A binder for this site has to solve two chemical problems at once: it must cover a patch of leucines and aromatic rings, displayed largely on helices, and it must accommodate the acidic side chains alongside them. The target is a carrier domain-containing protein from Paenibacillus, possibly just one domain of it, and the binder is a nanobody of 113 residues.

Target sequence: MNRDEEYIQATVMELIRKNGALPSVEQKETLQAADLNRTLTEWGVNSFRALYLLYDLEEVFRVQIPDNCLTPETFESPLTIINCLKVLLNDKAIS

Starting nanobody: DVQLVESGGGLVQPGGSLRLSCAASESISGLRDMAWYRQGPGEQRELVAVIISSFLIAYADSVKGRFTISRDNAKNMVYLLMSNLRPEDTAVYYCNRFNGTPWGQGTQVTVSS

The predicted pose of the binder on its target:
């Protein structure tokens, strides 16, 4: 995983922990691959918490997530969010 | 700067249904997020439902499974279909952009036995 991907992953997980309802998970020091595939609900991010996560993601990454990424599939897990952001940030850098 | 006018409220018995409407003064097709709020007697205004674009929808836990938010960009309308209404749903209901201002007059919903 390159340095840009590590930054995106770390930042997304920080924002998921901020908006989640699982404080014990917030203190986990080491993320494993299986953690990225858990649902946002398993991270305690559901209902309006997912909305607040969306706005935090846009603020921190300085992007506006387009309609084709504003789907339940994109917000299923940390990994699906990370993959969407990798595409958006690559497009922003090319532009 | 978008003016929003709420309507469709009224008096209804518990278990009843109402459809609230929100008419916008200008096109909402470019407004990504629209929301319904409510304010009960002596309470703070609370978020009830949000629709982001046409696909991401979130509800307050208290209304999940009973309320449905939708939007019709061609008609510049946002809707809240409320079913299986309870006395605790009694409130003035407001439509706005998420975190938008200013607020409209709202539409009163009263659920009484």
């Amino acid at each position: 995983m390159n340095r840009d991907e590590e930054y995106i992953q770390a930042t997304v997980m920080e924002l998921i922990r901020k908006n989640g309802a699982l404080p014990s998970v917030e203190q986990k020091e080491t993320l494993q691959a299986a953690d990225l595939n858990r649902t946002l609900t398993e991270w305690g991010v559901n209902s309006f918490r997912a909305l607040y996560l969306l706005y935090d993601l846009e603020e921190v990454f300085r992007v506006q997530i387009p309609d084709n990424c504003l789907t339940p599939e994109t917000f299923e897990s940390p990994l699906t969010i990370i993959n969407c952001l990798k595409v958006l940030l690559n497009d922003k850098a090319i532009s | 700067d978008v003016q929003l006018v709420e309507s469709g409220g009224g008096l209804v018995q518990p278990g009843g249904s109402l459809r609230l409407s929100c008419a916008a003064s200008e096109s909402i097709s470019g407004l990504r997020d629209m929301a319904w709020y409510r304010q009960g007697p002596g309470e703070q205004r609370e978020l009830v439902a949000v629709i982001i674009s046409s696909f991401l929808i979130a509800y307050a836990d208290s209304v999940k499974g009973r309320f449905t938010i939708s939007r019709d960009n061609a008609k510049n309308m946002v809707y809240l279909l409320m079913s299986n209404l309870r006395p605790e749903d009694t409130a003035v209901y407001y439509c706005n952009r998420f975190n938008g201002t200013p607020w409209g007059q709202g539409t009163q919903v009263t659920v009484s036995s």

Residues are numbered sequentially along each chain, with no antibody numbering scheme, and every substitution is in the binder. All structures and effects on binding come from computational prediction, and none has been measured.

In the starting model, the binder's CDR2 supplies most of the hydrophobic contact, joined by Phe98 of CDR3. Framework residues Leu47 and Ala60 rest against target Phe48. From CDR1, Arg32 forms a salt bridge with target Glu58, and Asp33 hydrogen-bonds to target Tyr55.

The first mutant, F98Y, adds a hydroxyl to the CDR3 ring that lies against target Leu51, Tyr52 and Tyr55. By prediction, it should bind the target about as well as the starting design. Tyrosine keeps the same neighbors, which suggests that the ring does the work here. The starting design remains the best design so far.

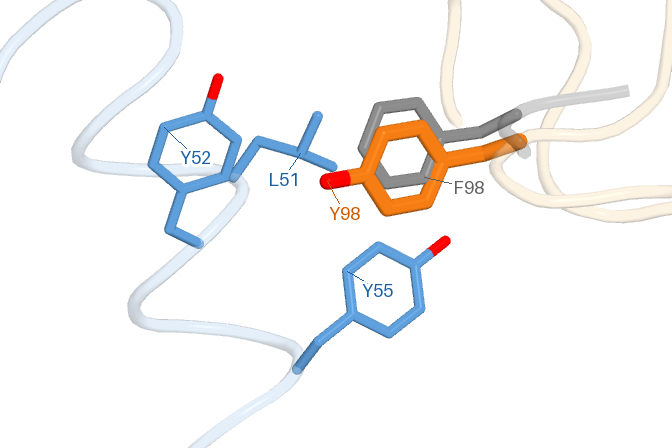
F98Y beside target Leu51, Tyr52 and Tyr55, with the old side chain in gray, the new one in orange and target residues in blue. The close-ups each come from a single predicted structure, whose polar contacts are dashed; a bond that most other predictions lack is treated as absent in the text.

Next come I52K, F55I and L56E, all in CDR2. Ile52 contacts target Leu51 and Leu54, Phe55 grazes target Leu70 and Pro72, and Leu56 sits against target Leu70, Thr71, Pro72 and Phe75. This mutant is predicted to leave the binder less able to bind. No reliable pose emerges, but placing two charges against a greasy surface probably costs hydration that nothing repays.

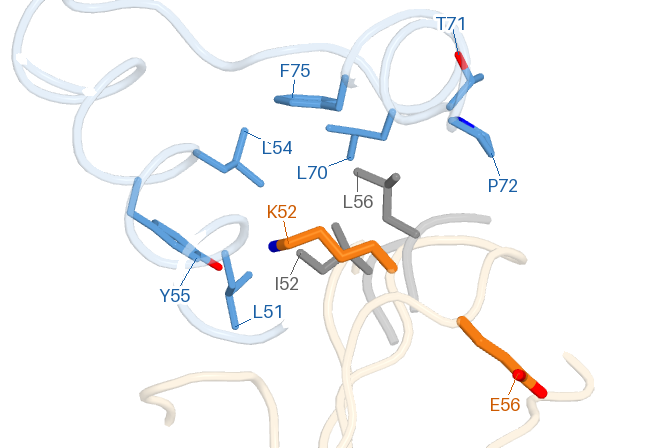
I52K and L56E with target Leu51, Leu54, Leu70, Pro72 and Phe75.

V50Q, A58V and Y59N alter another part of CDR2. Val50 touches target Phe48 and Leu51, Ala58 touches target Ser47 and Phe48, and Tyr59 makes a backbone hydrogen bond to that same serine. The substitutions are expected to weaken the complex. The binder's placement becomes uncertain; a polar glutamine or a branched valine may fit poorly near target Phe48, though neither is tested alone.

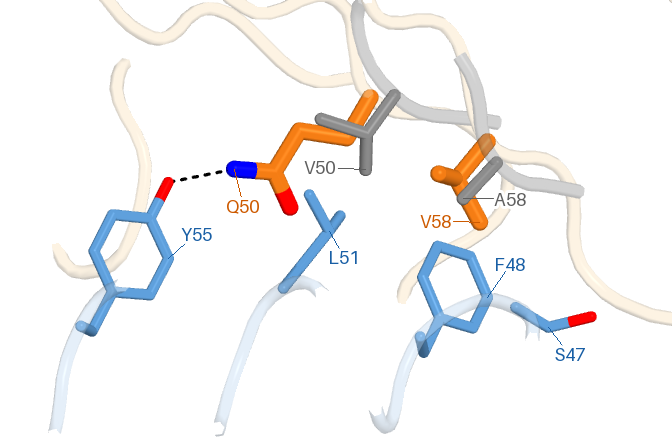
A58V and V50Q near target Ser47, Phe48 and Leu51.

R32Y, S53A and Y59T change residues with polar contacts. Arg32 pairs with target Glu58 and leans on target Leu70, Ser53 hydrogen-bonds to target Asp67, and Tyr59 bonds through the backbone to target Ser47. The mutant is predicted to bind less avidly than the best design so far. It yields no dependable geometry, but tyrosine cannot form a salt bridge, which is one plausible cost.

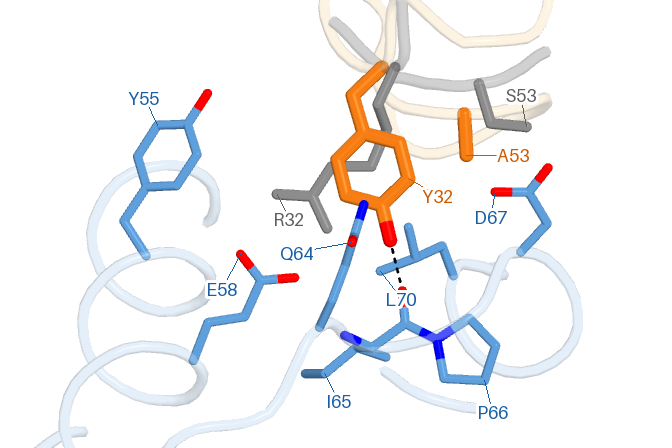
R32Y and S53A near target Glu58, Asp67 and Leu70.

Another mutant combines R32F, D33S and S53E, replacing the binder's partners for target Glu58, Tyr55 and Asp67, respectively. Its predicted interface is far worse than that of the best design so far. With no trustworthy pose, the reason is conjecture: a positive charge is lost beside one target carboxylate, while a negative charge arrives beside another.

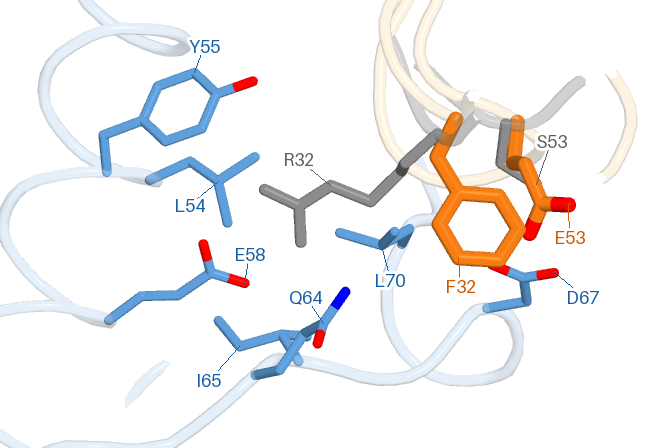
R32F and S53E, laid onto the earlier design's pose, near target Tyr55, Glu58 and Asp67.

I52T, L56R and A58S act on CDR2 side chains that touch the target's Leu51 and Leu54, its Leu70 to Pro72 stretch and Phe75, and its Ser47 and Phe48. This mutant is expected to bind much less avidly. The model cannot place it with confidence. All three replacements are more polar, so the likely problem is a poorer match to the hydrophobic patch.

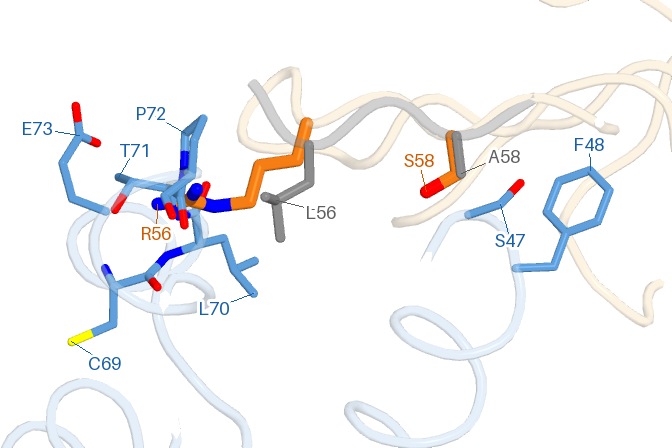
L56R and A58S, laid onto the earlier design's pose, near target Ser47, Phe48, Leu70 and Pro72.

S53R replaces only the CDR2 serine that hydrogen-bonds to target Asp67. It is predicted to leave the binder just as able to bind. The arginine lies against that aspartate and forms a salt bridge with it. Perhaps the cost of desolvating and ordering a long side chain cancels the attraction.

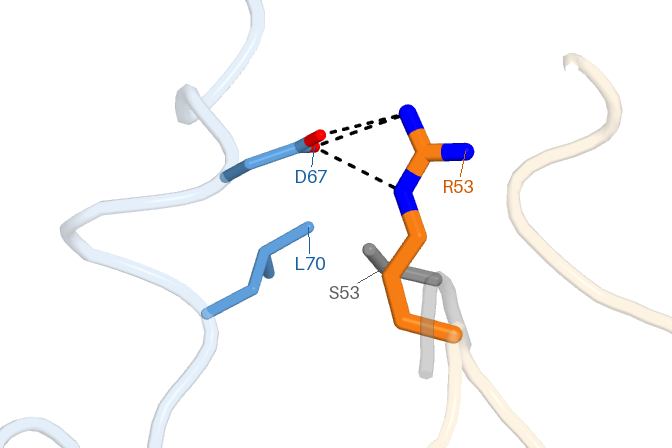
S53R with target Asp67 and Leu70.

S53A instead strips the hydroxyl from the same serine. It is expected to leave the strength of the complex essentially unchanged. Alanine still touches target Asp67, so the hydrogen bond appears dispensable, and the earlier loss with R32Y, S53A and Y59T probably arose from the other two substitutions.

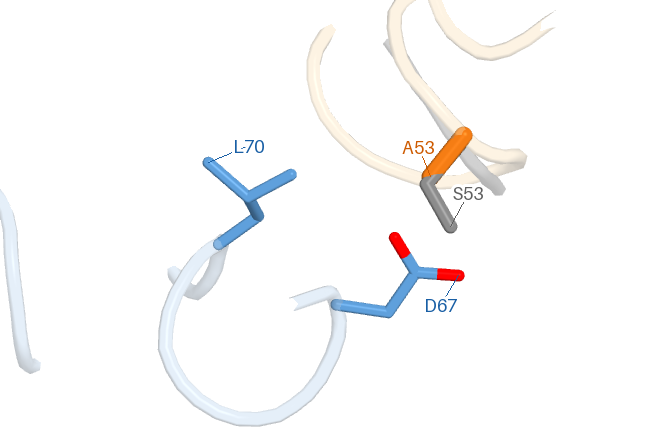
S53A with target Asp67 and Leu70.

I52T, A58N and Y59W change the CDR2 residues that meet target Leu51 and Leu54, Ser47 and Phe48, and Ser47 through the backbone, respectively. The mutant is predicted to bind less avidly. Its pose is unresolved and the effects cannot be separated, although binder positions 52 and 58 again present polar groups to largely nonpolar partners. The starting design still stands.

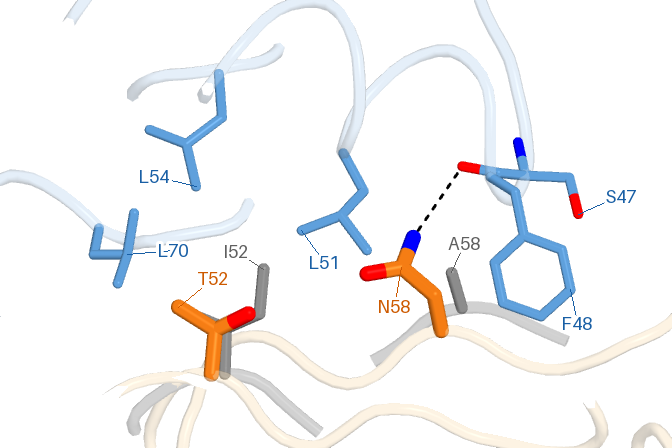
A58N and I52T near target Ser47, Phe48, Leu51 and Leu54.

S54K and L56F in CDR2 are now combined with F98Y. Binder Ser54 has no lasting contact, Leu56 lies against target Leu70, Thr71, Pro72 and Phe75, and Phe98 meets target Leu51, Tyr52 and Tyr55. The predicted interface is better, and this becomes the best design so far, with all three substitutions carried forward.

The new Phe56 reaches target Ala50, Leu51 and Leu54 while keeping Phe75. Binder Tyr98 retains target Leu51 and Tyr55, Lys54 finds no steady partner, and Ser53 gains a hydrogen bond to the backbone of target Leu70. A larger ring filling a hydrophobic hollow is an attractive explanation, but this mutant does not isolate it.

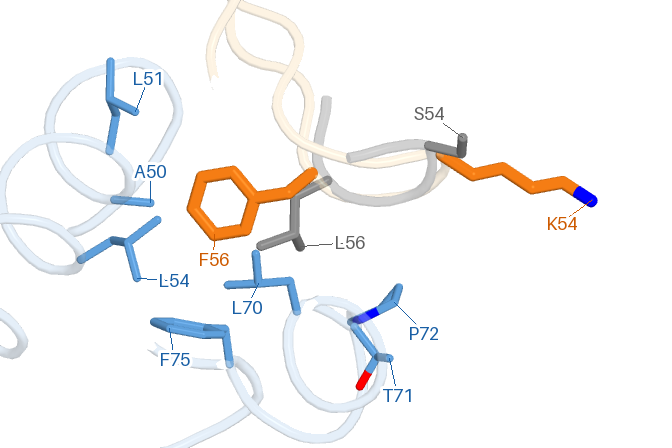
L56F and S54K with target Ala50, Leu51, Leu54, Leu70 and Phe75.

Y98D swaps the CDR3 ring resting on target Leu51 and Tyr55 for a small carboxylate. The mutant is expected to bind less avidly than the best design so far. Aspartate makes no persistent contact, and binder Arg32 loses a hydrogen bond it had to the backbone of target Ile65. This part of the target seems to need a broad side chain to cover it.

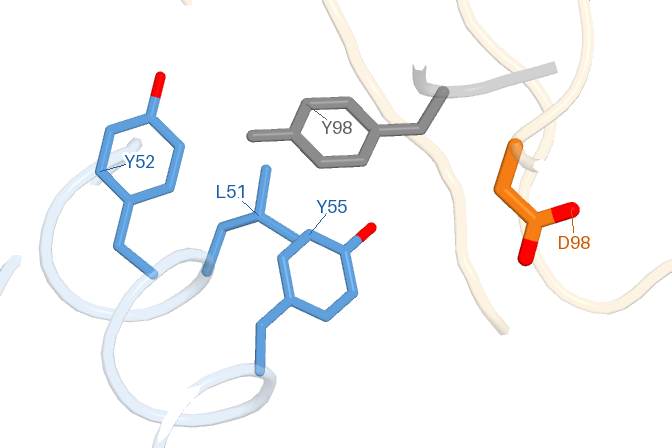
Y98D beside target Leu51, Tyr52 and Tyr55.

F56G removes the CDR2 side chain that contacts target Ala50, Leu51, Leu54 and Phe75. It is predicted to leave the binder far less able to bind, and no convincing pose remains. Glycine presumably empties the hollow and may loosen the loop, marking binder position 56 as a likely anchor.

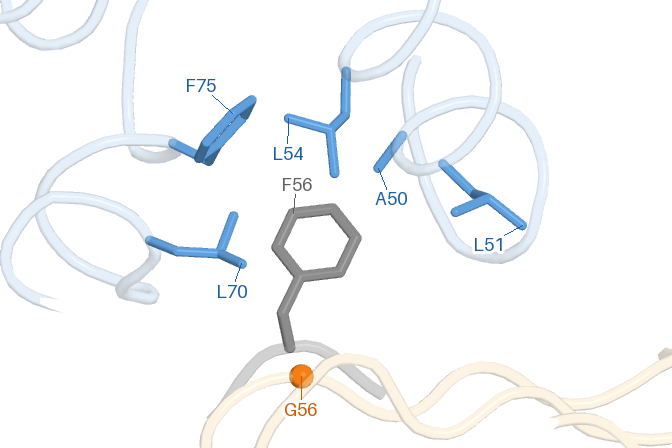
F56G with target Ala50, Leu51, Leu54, Leu70 and Phe75.

I52V trims one carbon from a CDR2 residue that, in this background, touches target Leu51. It is expected to strengthen the complex and is kept in the new best design so far. Valine contacts target Leu54 instead, and binder Ser53 comes to rest on target Leu70. The smaller side chain may let the loop settle more closely while staying hydrophobic.

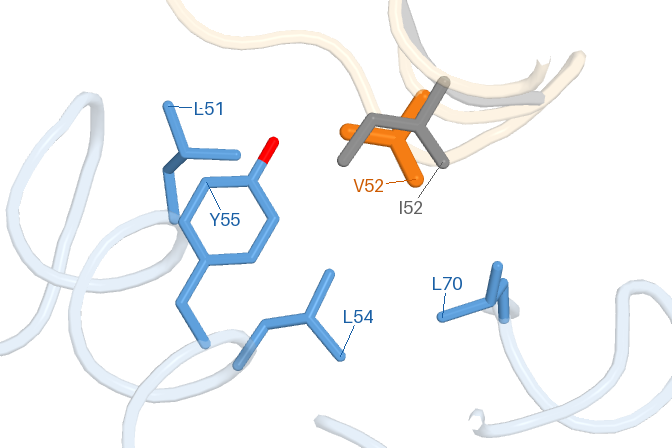
I52V among target Leu51, Leu54, Tyr55 and Leu70.

Y98F restores the original CDR3 residue, removing the hydroxyl from the ring on target Leu51 and Tyr55. The mutant is computed to bind less avidly than the best design so far. Phenylalanine keeps both partners and regains target Tyr52, so the contacts do not explain the loss. Since the two rings were comparable in the starting design, the preference for tyrosine apparently depends on the other substitutions.

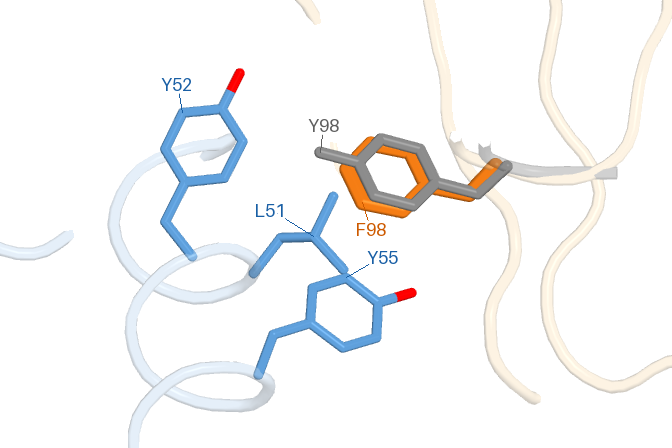
Y98F beside target Leu51, Tyr52 and Tyr55.

R32Y, now alone, replaces the CDR1 arginine that pairs with target Glu58 and hydrogen-bonds to the backbone of target Ile65. The predicted interface is worse. Tyrosine holds no steady contact, and binder Phe55 loses touch with target Pro72. Arginine's reach and charge seem to matter, consistent with both earlier mutants that placed a ring here.

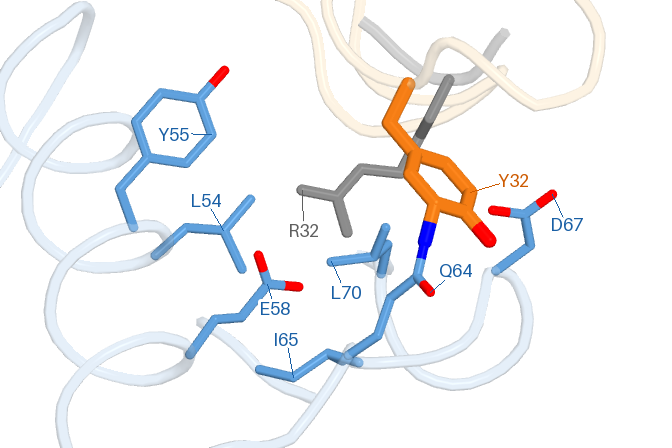
R32Y near target Glu58, Ile65 and Leu70.

V50L, V52F and Y59F enlarge the CDR2 valines that touch target Leu51 and Leu54, respectively, and take the hydroxyl off the tyrosine whose backbone bonds to target Ser47. This mutant is expected to bind much less avidly than the best design so far.

Its contacts nevertheless spread: Leu50 meets target Phe48 and Leu51, Phe52 meets target Leu51, Leu54, Tyr55 and Leu70, and the backbone bond survives. However, binder Ser53, Phe56 and Tyr98 lose target Leu70, Ala50 and Leu51, respectively. The added bulk may push neighbors out of place, a reminder that more contact need not mean a better fit.

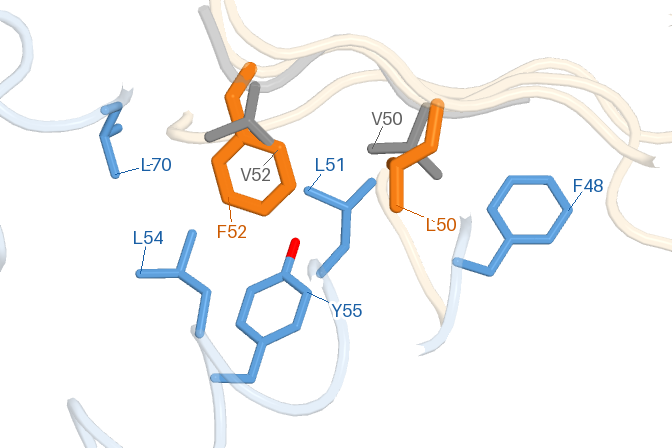
V52F and V50L among target Phe48, Leu51, Leu54, Tyr55 and Leu70.

F55R puts a positive charge in place of the CDR2 ring that touches target Pro72. It is predicted to leave the binder far better able to bind, and it is retained. Arginine lies along target Thr71 and Pro72 and forms a salt bridge with target Glu73, while binder Ser53 trades its hydrogen bond to the target Leu70 backbone for one to Asp67. The likely advantage is that arginine's aliphatic stem preserves the packing while its tip reaches an acid that phenylalanine could not pair with.

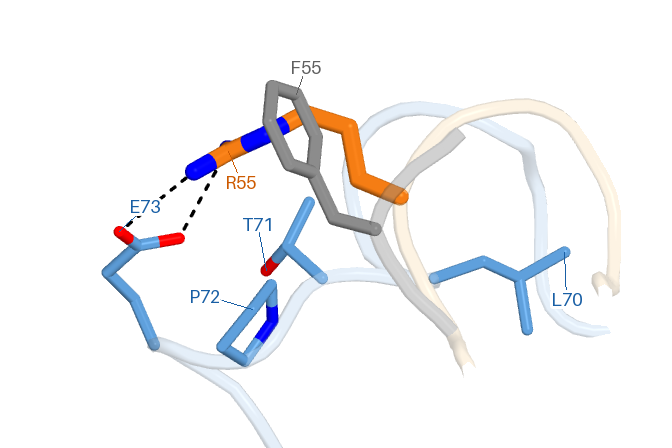
F55R with target Leu70, Thr71, Pro72 and Glu73.

The best design overall carries I52V, S54K, F55R, L56F and F98Y. It is predicted to bind far better than the starting nanobody, with a confidently modelled interface.

Final nanobody: DVQLVESGGGLVQPGGSLRLSCAASESISGLRDMAWYRQGPGEQRELVAVIVSKRFIAYADSVKGRFTISRDNAKNMVYLLMSNLRPEDTAVYYCNRYNGTPWGQGTQVTVSS

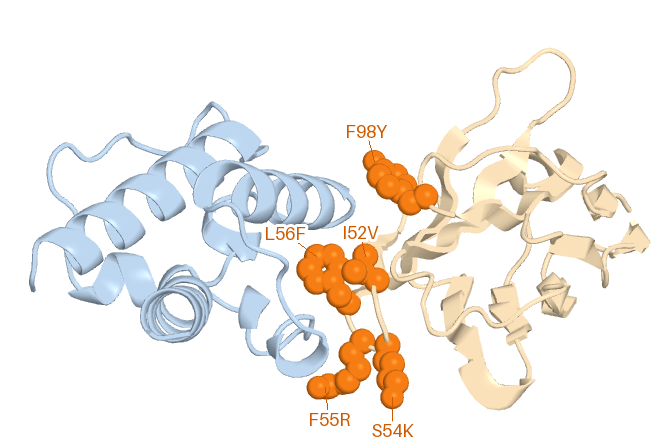
The whole final complex, with the target in pale blue, the binder in pale orange and the side chains that differ from the start as orange spheres.

For this target, the predictions favor a closely fitted hydrophobic center flanked by positive charges. Binder position 56 is best served by a large nonpolar side chain, here phenylalanine against target Ala50, Leu51, Leu54, Leu70 and Phe75. Position 52 suits a compact valine, and position 98 an aromatic ring over target Leu51 and Tyr55, preferably tyrosine in the improved background. Arginines at binder positions 32 and 55 pair with target Glu58 and Glu73. Binder Asp33, Leu47, Val50, Ala58, Tyr59 and Ala60 complete the interface, though none is probed alone. Position 53 tolerates serine, alanine or arginine in the starting design, and Lys54 has no demonstrated role.

The predictions disfavor glycine at binder position 56, aspartate at 98 and a ring at 32. On the less direct evidence of combined substitutions, they also argue against polar or charged groups at 50, 52, 56 and 58, and against enlarging 50 and 52 together.